# Design review: a minibinder against the probable sigma factor rfaY

Target, the probable RNA polymerase sigma factor rfaY from Flavobacteriaceae: MNQSVFLKSVAPFQDKIFRFAKRLLISTEEAQDALQEVLLKLWQQHQNQHKIKNLEAFAMTLTKNWCFDKLKAKSTDNLSLSHFQYDAKNENSLQKQVETNDMVNLVKQLIDQLPEQQRMIIQLRDIEQYEFEEIEEITGIKQATLRVILSRARKSIREQMVGCYKG

Starting binder, 68 residues: EEDESNKKLEALMRLLAEYEDGDGSGDEIFFKVFDLLFPILVVAMRNGSPDREEIERALSEIKKMLYQ

Folding the sequences together gives this model.
């Protein structure tokens, strides 16, 4: 099977891969790298004639693994000072953006400030609308734990939104 | 042209935050409003903008909460 036929088979969820990587890595450039790596690994499985029962779930698992490995490497490189200064700027920018009447952008920024595991679960459940059974398959996290992580993430966003609207 | 429903919703959220801030139960209405809006807002992250009919339904439900 040639590359064109393969790309048609992954096209239905290619955007989901990118959005998921972007949520975890924040950087568009790094998310594009993750997408390319996942597509390469899927192509290699296809050429080795391995049958994959749920190609989409497998692709999302590869994306999760790539992104968390990347995040772990960044933490080891001691870039926390740059990140700390960026967070201070973000708070000021966030307040200005609330005043521009764009609630979707506000929620997006609040989600991006969550810990990476919470970002992952909100993306899979609330944005991509996977069922909890599918998220367990992708992440290996038990459904009861997924519900706890999601509840914490939503609570954190609610509390931060109250703070954004209080003067 | 801009989504006037979004502008009305943002103004309502500001009003609700100020109104509920000083009461021990004050955040309850704000959180109920958030629970109505959050699914609409997060799905919009795929599409770029919230669905207007869903926003208008949420505004109608919020009005019912406030008048009870």
């Amino acid at each position: 099977m040639n590359q064109s036929v393969f790309l048609k088979s992954v096209a239905p969820f290619q955007d989901k891969i990118f959005r998921f990587a972007k949520r975890l890595l924040i950087s568009t450039e790094e998310a594009q790298d993750a997408l390319q790596e996942v597509l390469l690994k899927l192509w290699q499985q296809h050429q080795n004639q391995h049958k994959i029962k749920n190609l989409e779930a497998f692709a999302m698992t590869l994306t999760k693994n790539w992104c968390f490995d990347k995040l772990k490497a960044k933490s080891t490189d001691n870039l926390s000072l740059s990140h700390f200064q960026y967070d201070a700027k973000n708070e000021n920018s966030l307040q200005k953006q609330v005043e521009t009447n764009d609630m979707v952008n506000l929620v997006k920024q609040l989600i991006d400030q969550l810990p990476e595991q919470q970002r992952m679960i909100i993306q899979l459940r609330d944005i991509e609308q996977y069922e909890f059974e599918e998220i367990e398959e992708i992440t290996g996290i038990k459904q009861a734990t997924l519900r706890v992580i999601l509840s914490r993430a939503r609570k954190s966003i609610r509390e931060q939104m109250v703070g954004c609207y209080k003067g | 042209e801009e989504d006037e429903s979004n502008k009305k919703l943002e103004a309502l959220m500001r009003l609700l935050a100020e109104y509920e801030d000083g009461d021990g139960s004050g955040d309850e209405i704000f959180f109920k409003v958030f629970d109505l809006l959050f699914p609409i807002l997060v799905v919009a992250m795929r599409n770029g903008s919230p669905d207007r009919e869903e926003i208008e339904r949420a505004l109608s439900e919020i009005k019912k909460m406030l008048y009870q």

The site was largely helical. Its hydrophobic surface included target Met103, Val104 and Val107 along one stretch and Ile157, Met161, Val162 and Tyr165 along another, with charged target residues such as Asp126 and Arg158 alongside. The binder's second helix lay across this surface, while its first helix met target Met103 and Tyr165. All structures and binding effects were predicted by computer, not measured.

## The second helix and its neighbours

The first variant had serine in place of binder Val42; predicted binding was preserved. Serine kept valine's contact with target Asp126 and also reached Ile127, suggesting that this position did not need a hydrophobic side chain. The starting design remained the running best.

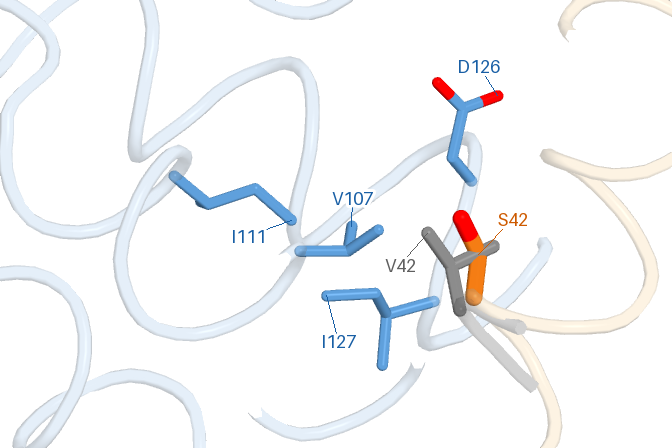
Serine (orange) in place of binder Val42 (gray), with target residues including Asp126 and Ile127 in blue. Here and below, any dashes link polar atoms that lie close in one sampled model; the text counts only contacts that most of the models share.

A binder carrying tyrosine in place of Glu10, leucine in place of Phe30 and asparagine in place of Val43 was predicted to underperform the running best. Tyr10 traded target Asn101 and Met103 for Val98 and Tyr165. Leu30 kept target Val162 but lost Met161 and Tyr165, and position 43 stayed peripheral. Losing the ring at position 30 may have hurt, but the replacements were not separated, and none was kept.

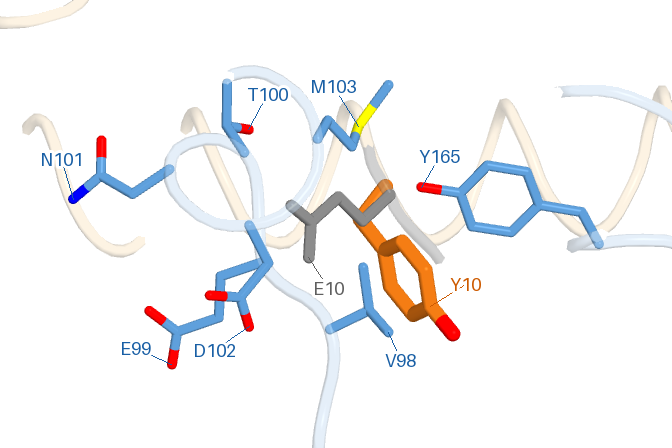
Tyrosine in place of binder Glu10, near target Val98, Asn101, Met103 and Tyr165.

Isoleucine in place of binder Met45 pushed predicted binding upward. The shorter, branched side chain retained target Lys108 but gave up Val107 and Ile111. Meanwhile, binder Phe38 reached target Arg154, and binder Arg46 formed a salt bridge with target Glu128. The benefit may therefore have come from how the surrounding helix settled. This variant became the running best.

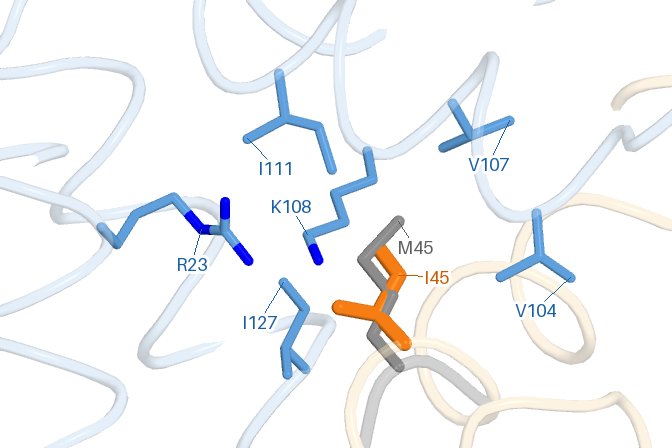
Isoleucine in place of binder Met45, near target Val107, Lys108 and Ile111.

The next variant had tyrosine in place of binder Arg46; predicted binding was greatly diminished. Arginine had paired with target Glu128 despite lying against the like-charged target Arg19. With tyrosine, the binder could not be placed reliably, so the new contacts are unknown. Removing the charge that served the salt bridge is a plausible cause. Arg46 stayed.

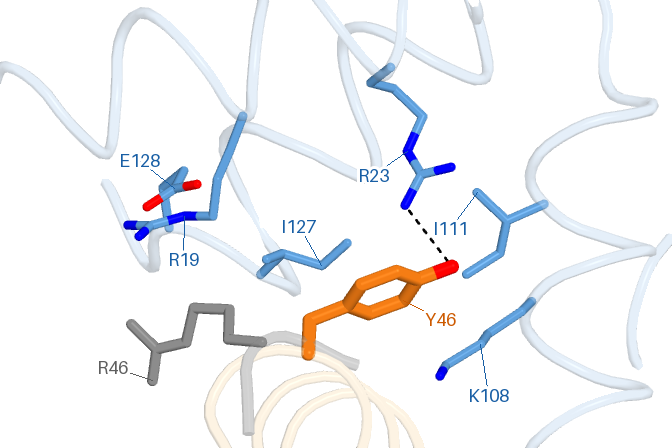
Tyrosine in place of binder Arg46, near target Arg19, Ile127 and Glu128.

## The hydrophobic face and its margins

With tryptophan in place of Arg14, proline in place of Phe31 and phenylalanine in place of Leu41, the binder fell far below the running best in predicted binding. Trp14 still met target Tyr165, Pro31 kept target Arg158 but lost Val162, and Phe41 kept target Met103 while trading Val107 for Val104. The salt bridge from binder Asp35 to target Arg158 disappeared. Proline, which cannot donate a backbone hydrogen bond, may have distorted the helix, though its effect was not isolated. All three were dropped.

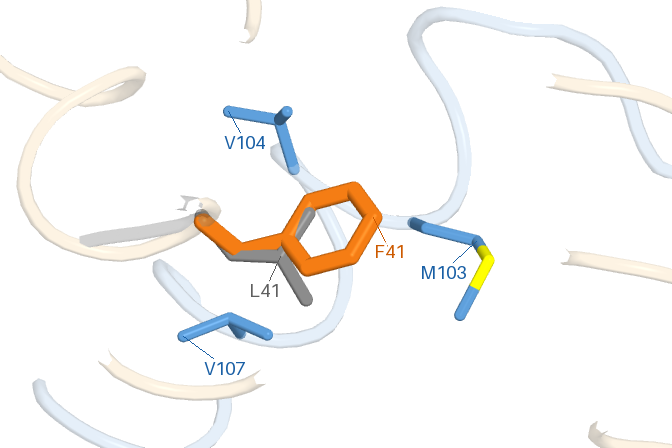
Phenylalanine in place of binder Leu41, near target Met103, Val104 and Val107.

Glycine in place of binder Ala17 left predicted binding about where it was. Alanine had rested against target Tyr165, whereas glycine only grazed it and Lys166. The methyl group apparently contributed little, but Ala17 was retained.

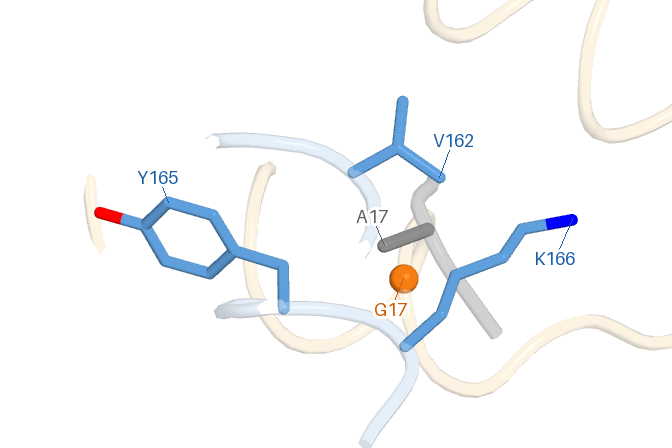
Glycine in place of binder Ala17, near target Val162, Tyr165 and Lys166.

Another variant had arginine in place of binder Leu41; computed binding dropped sharply. Leucine had nestled against target Met103 and Val107, and no dependable bound arrangement emerged with arginine. Burying a charge against these nonpolar side chains was probably too costly. Leu41 stayed.

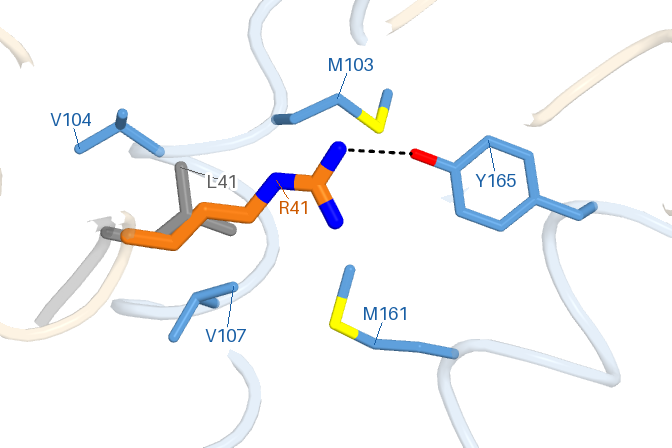
Arginine in place of binder Leu41, near target Met103, Val104 and Val107.

The binder carrying phenylalanine in place of Leu9 was predicted to bind less well than the running best. Leucine had only brushed target Met103, and phenylalanine found no lasting partner. The distant salt bridge from binder Arg46 to target Glu128 was lost, but the local contacts did not explain the result. Leu9 was kept.

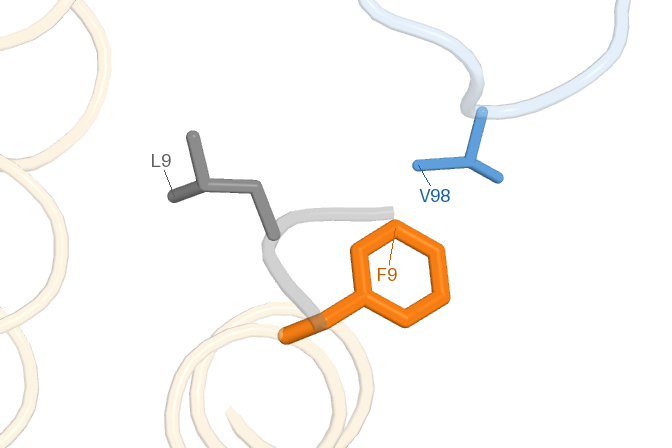
Phenylalanine in place of binder Leu9, near target Val98, with the old binder laid onto the new pose.

Together, isoleucine in place of binder Arg14, glutamate in place of Phe31 and leucine in place of Val42 pushed predicted binding steeply downward. Arg14 had contacted target Tyr165, Phe31 target Arg158 and Val162, and Val42 target Asp126. The new complex was too uncertain to interpret. A carboxylate would plausibly suit target Val162 poorly, but any of the replacements could have contributed, and none was carried forward.

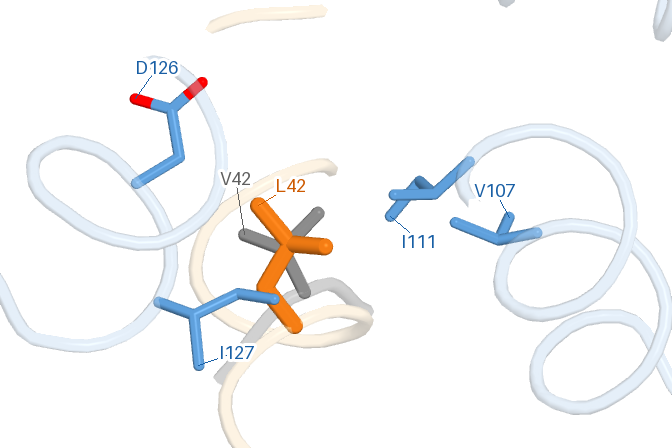
Leucine in place of binder Val42, near target Val107, Ile111, Asp126 and Ile127.

## Around target Val162, Tyr165 and Met103

One variant had glutamine in place of binder Glu10; predicted binding was enhanced. Both residues lay against target Tyr165 and hydrogen-bonded to it, although glutamine lost the contact with target Asn101. Binder Asp27 gained target Val162, and binder Phe34 gained target Val107. A neutral amide may be cheaper to shield from water than a carboxylate while still supplying the hydrogen bond. Gln10 joined Ile45 in the running best.

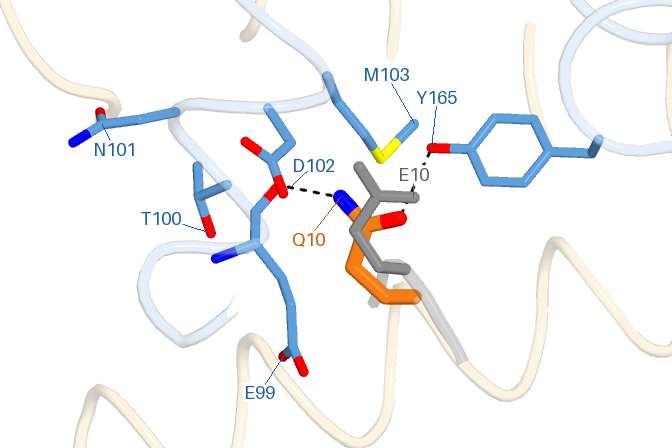
Glutamine in place of binder Glu10, near target Asn101, Met103 and Tyr165.

Carrying leucine in place of Phe31, the binder underperformed the running best in modelled binding. The ring had spanned target Arg158, Glu159 and Val162, whereas leucine reached only Arg158. Neighbouring binder Phe30 also lost target Met161 and Tyr165. Hydrophobicity alone seemed insufficient without the ring's breadth, and Phe31 stayed.

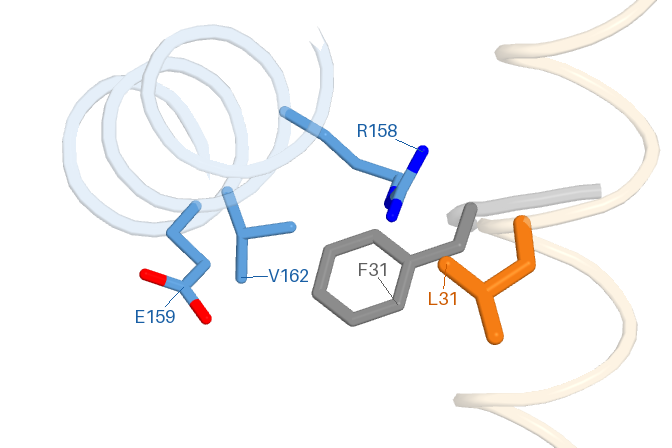
Leucine in place of binder Phe31, near target Arg158, Glu159 and Val162.

Isoleucine in place of binder Leu41 moved predicted binding in neither direction. It kept target Met103 and Val107 and added Val104. Set beside the arginine result, this suggested that nonpolar character mattered more here than exact branching. The running best kept leucine.

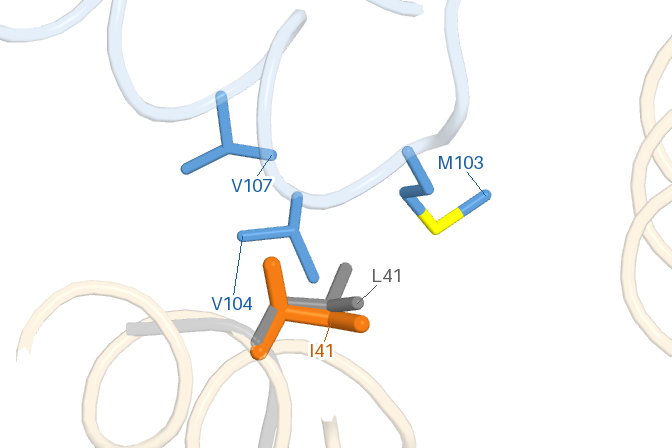
Isoleucine in place of binder Leu41, near target Met103, Val104 and Val107.

## The amino terminus and the second helix

The following variant had serine in place of binder Glu1; predicted binding held steady. Neither residue engaged the target consistently from this terminal position, and the replacement was not adopted.

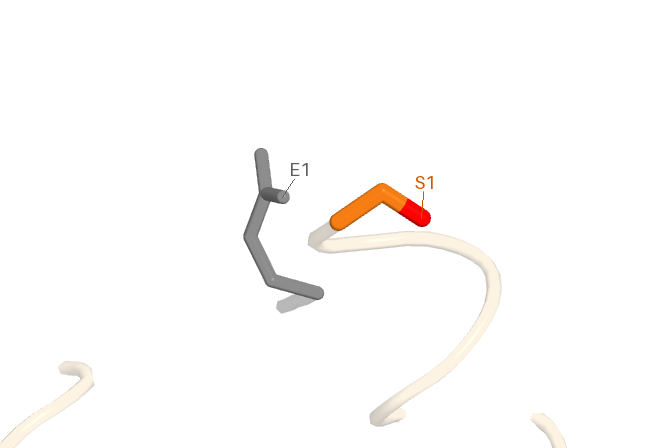
Serine in place of binder Glu1, with no target residue close enough to draw.

The binder with serine in place of Val42, now alongside Gln10 and Ile45, matched the running best in predicted binding. Serine again maintained the contact with target Asp126. Nearby, binder Val43 gained target Gln129, while binder Phe34 lost target Val107. The position appeared tolerant of serine in both backgrounds, and valine remained.

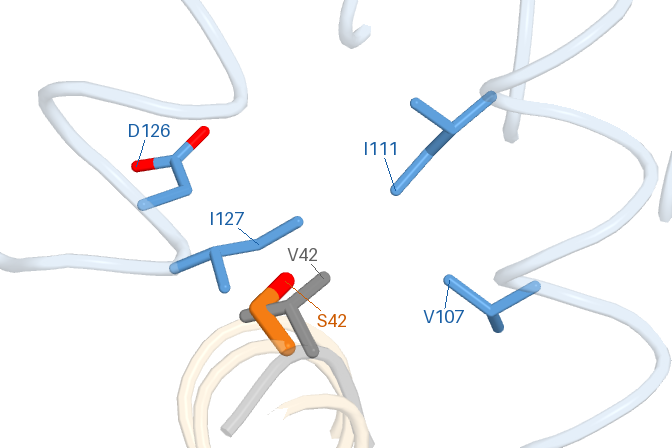
Serine in place of binder Val42, near target Val107, Ile111, Asp126 and Ile127.

Tyrosine in place of binder Phe30 left computed binding essentially unchanged. The ring kept target Val162 and Tyr165 but exchanged Met161 for Lys166. Binder Phe34 gained target Val162 and Tyr165, while binder Gln10 and Arg14 lost their hold on that tyrosine. These shifts may have offset each other, and Phe30 was retained.

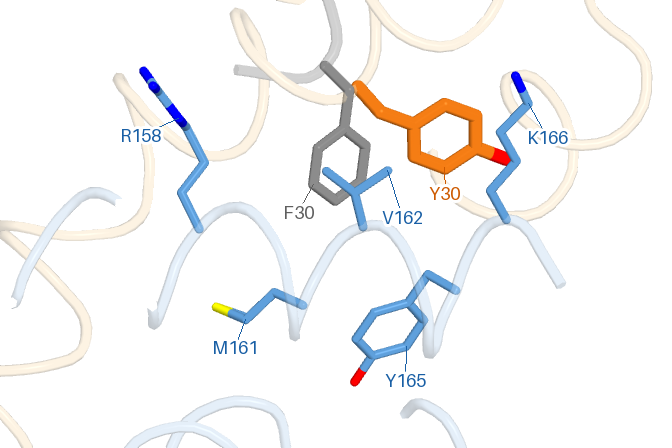
Tyrosine in place of binder Phe30, near target Met161, Val162, Tyr165 and Lys166.

A further variant had leucine in place of binder Asn6, isoleucine in place of Leu36 and tyrosine in place of Phe38; predicted binding improved. Tyr38 kept target Asp126, Arg154 and Ile157, lost Val107, and added a hydrogen bond to Asp126. Leu6 lightly touched target Met103 where asparagine had no regular partner, and position 36 remained out of contact. Binder Gln10 also gained a hydrogen bond to the backbone of target Val98. Pairing a hydroxyl with the target's aspartate is an attractive explanation, but no variant isolated it. All three replacements entered the running best.

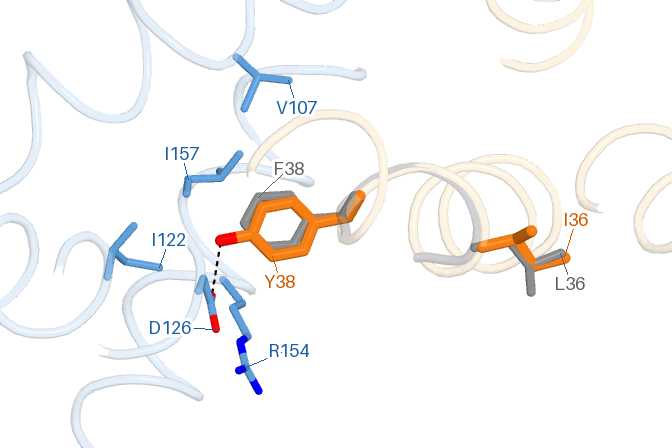
Tyrosine in place of binder Phe38 and isoleucine in place of Leu36, with target Asp126, Arg154 and Ile157.

## The Tyr165 patch and the binder's outer surface

In this background, the binder carrying tyrosine in place of Phe30 was predicted to underperform the running best. The ring again traded target Met161 for Lys166, and binder Gln10 and Arg14 again stopped leaning on target Tyr165. Gln10 also lost its bond to the backbone of target Val98. A similar rearrangement had been tolerated earlier, so its cost seemed to depend on the rest of the interface. Phe30 stayed.

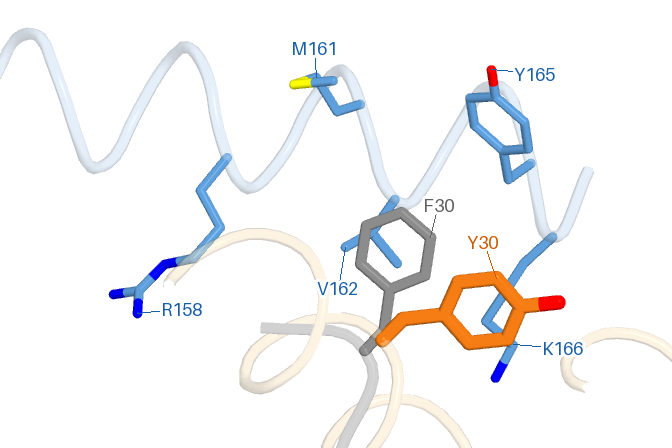
Tyrosine in place of binder Phe30, near target Met161, Val162, Tyr165 and Lys166.

Glutamate in place of binder Ala11 made no real difference to predicted binding. Neither side chain had a persistent target contact. Binder Leu6 settled against target Met103, while binder Gln10 lost its bond to target Val98, suggesting that this bond was not essential by itself. Ala11 was kept.

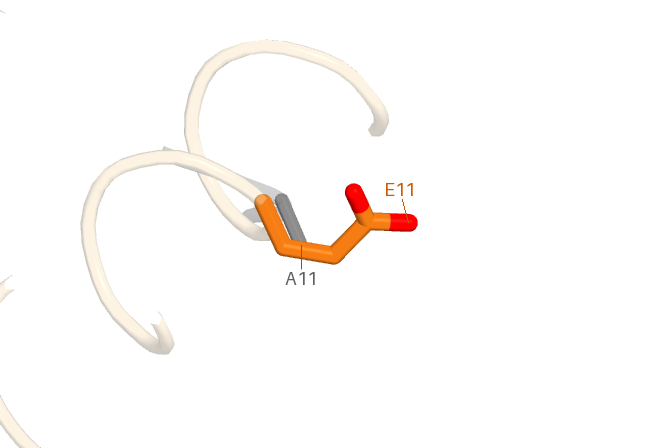
Glutamate in place of binder Ala11, with no target residue close enough to draw.

Another variant had lysine in place of binder Glu53; predicted binding was preserved. This third-helix position made no sustained target contact with either charge. Binder Arg14 slipped off target Tyr165 without evident cost, and the running best was unchanged.

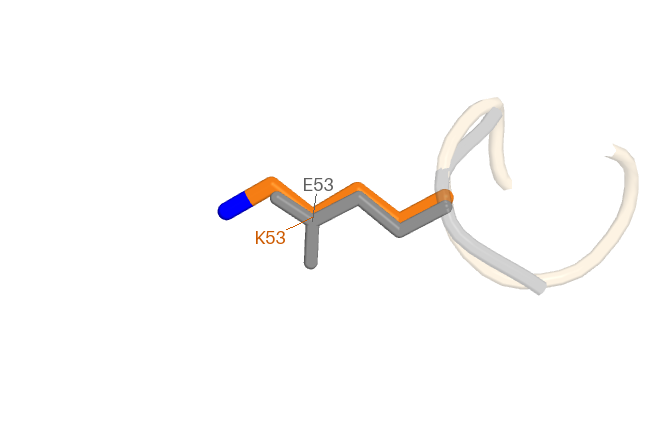
Lysine in place of binder Glu53, with no target residue close enough to draw.

## The whole interface

The best design overall carried Leu6, Gln10, Ile36, Tyr38 and Ile45. It was predicted to bind far better than the starting design, and its interface was modelled with confidence.

Its sequence: EEDESLKKLQALMRLLAEYEDGDGSGDEIFFKVFDILYPILVVAIRNGSPDREEIERALSEIKKMLYQ

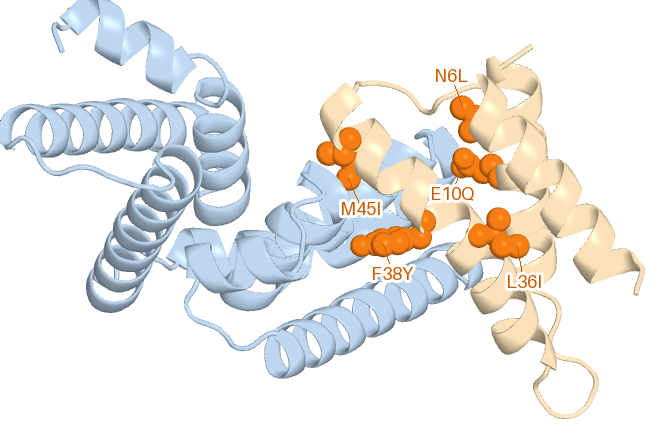
The whole final complex, with the target pale blue, the binder pale orange and side chains that differ from the start as orange spheres.

The predictions favored an interface carried by the binder's second helix. Phe30, Phe31 and Phe34 covered the target surface from Ile157 to Tyr165, although Phe34 was never varied. Position 41 suited leucine or isoleucine against target Met103 and Val107, and position 45 did better with isoleucine than with methionine.

Around that core, the favored design used matched polar groups: binder Arg46 with target Glu128, binder Asp35 with target Arg158, binder Asp27 with target Lys166, and a neutral binder Gln10 beside target Tyr165. Binder Tyr38 offered a hydrogen bond to target Asp126, though it was assessed only in combination. Binder positions 1, 11, 17, 42 and 53 tolerated the single replacements tried, without gain.

On the binder, the predictions argued against arginine at position 41, tyrosine at 46, phenylalanine at 9 and giving up the ring at 31, while tyrosine at 30 was neutral at best. They favored keeping the aromatic and aliphatic core intact, with charges and hydrogen-bonding groups placed where the target offered a partner.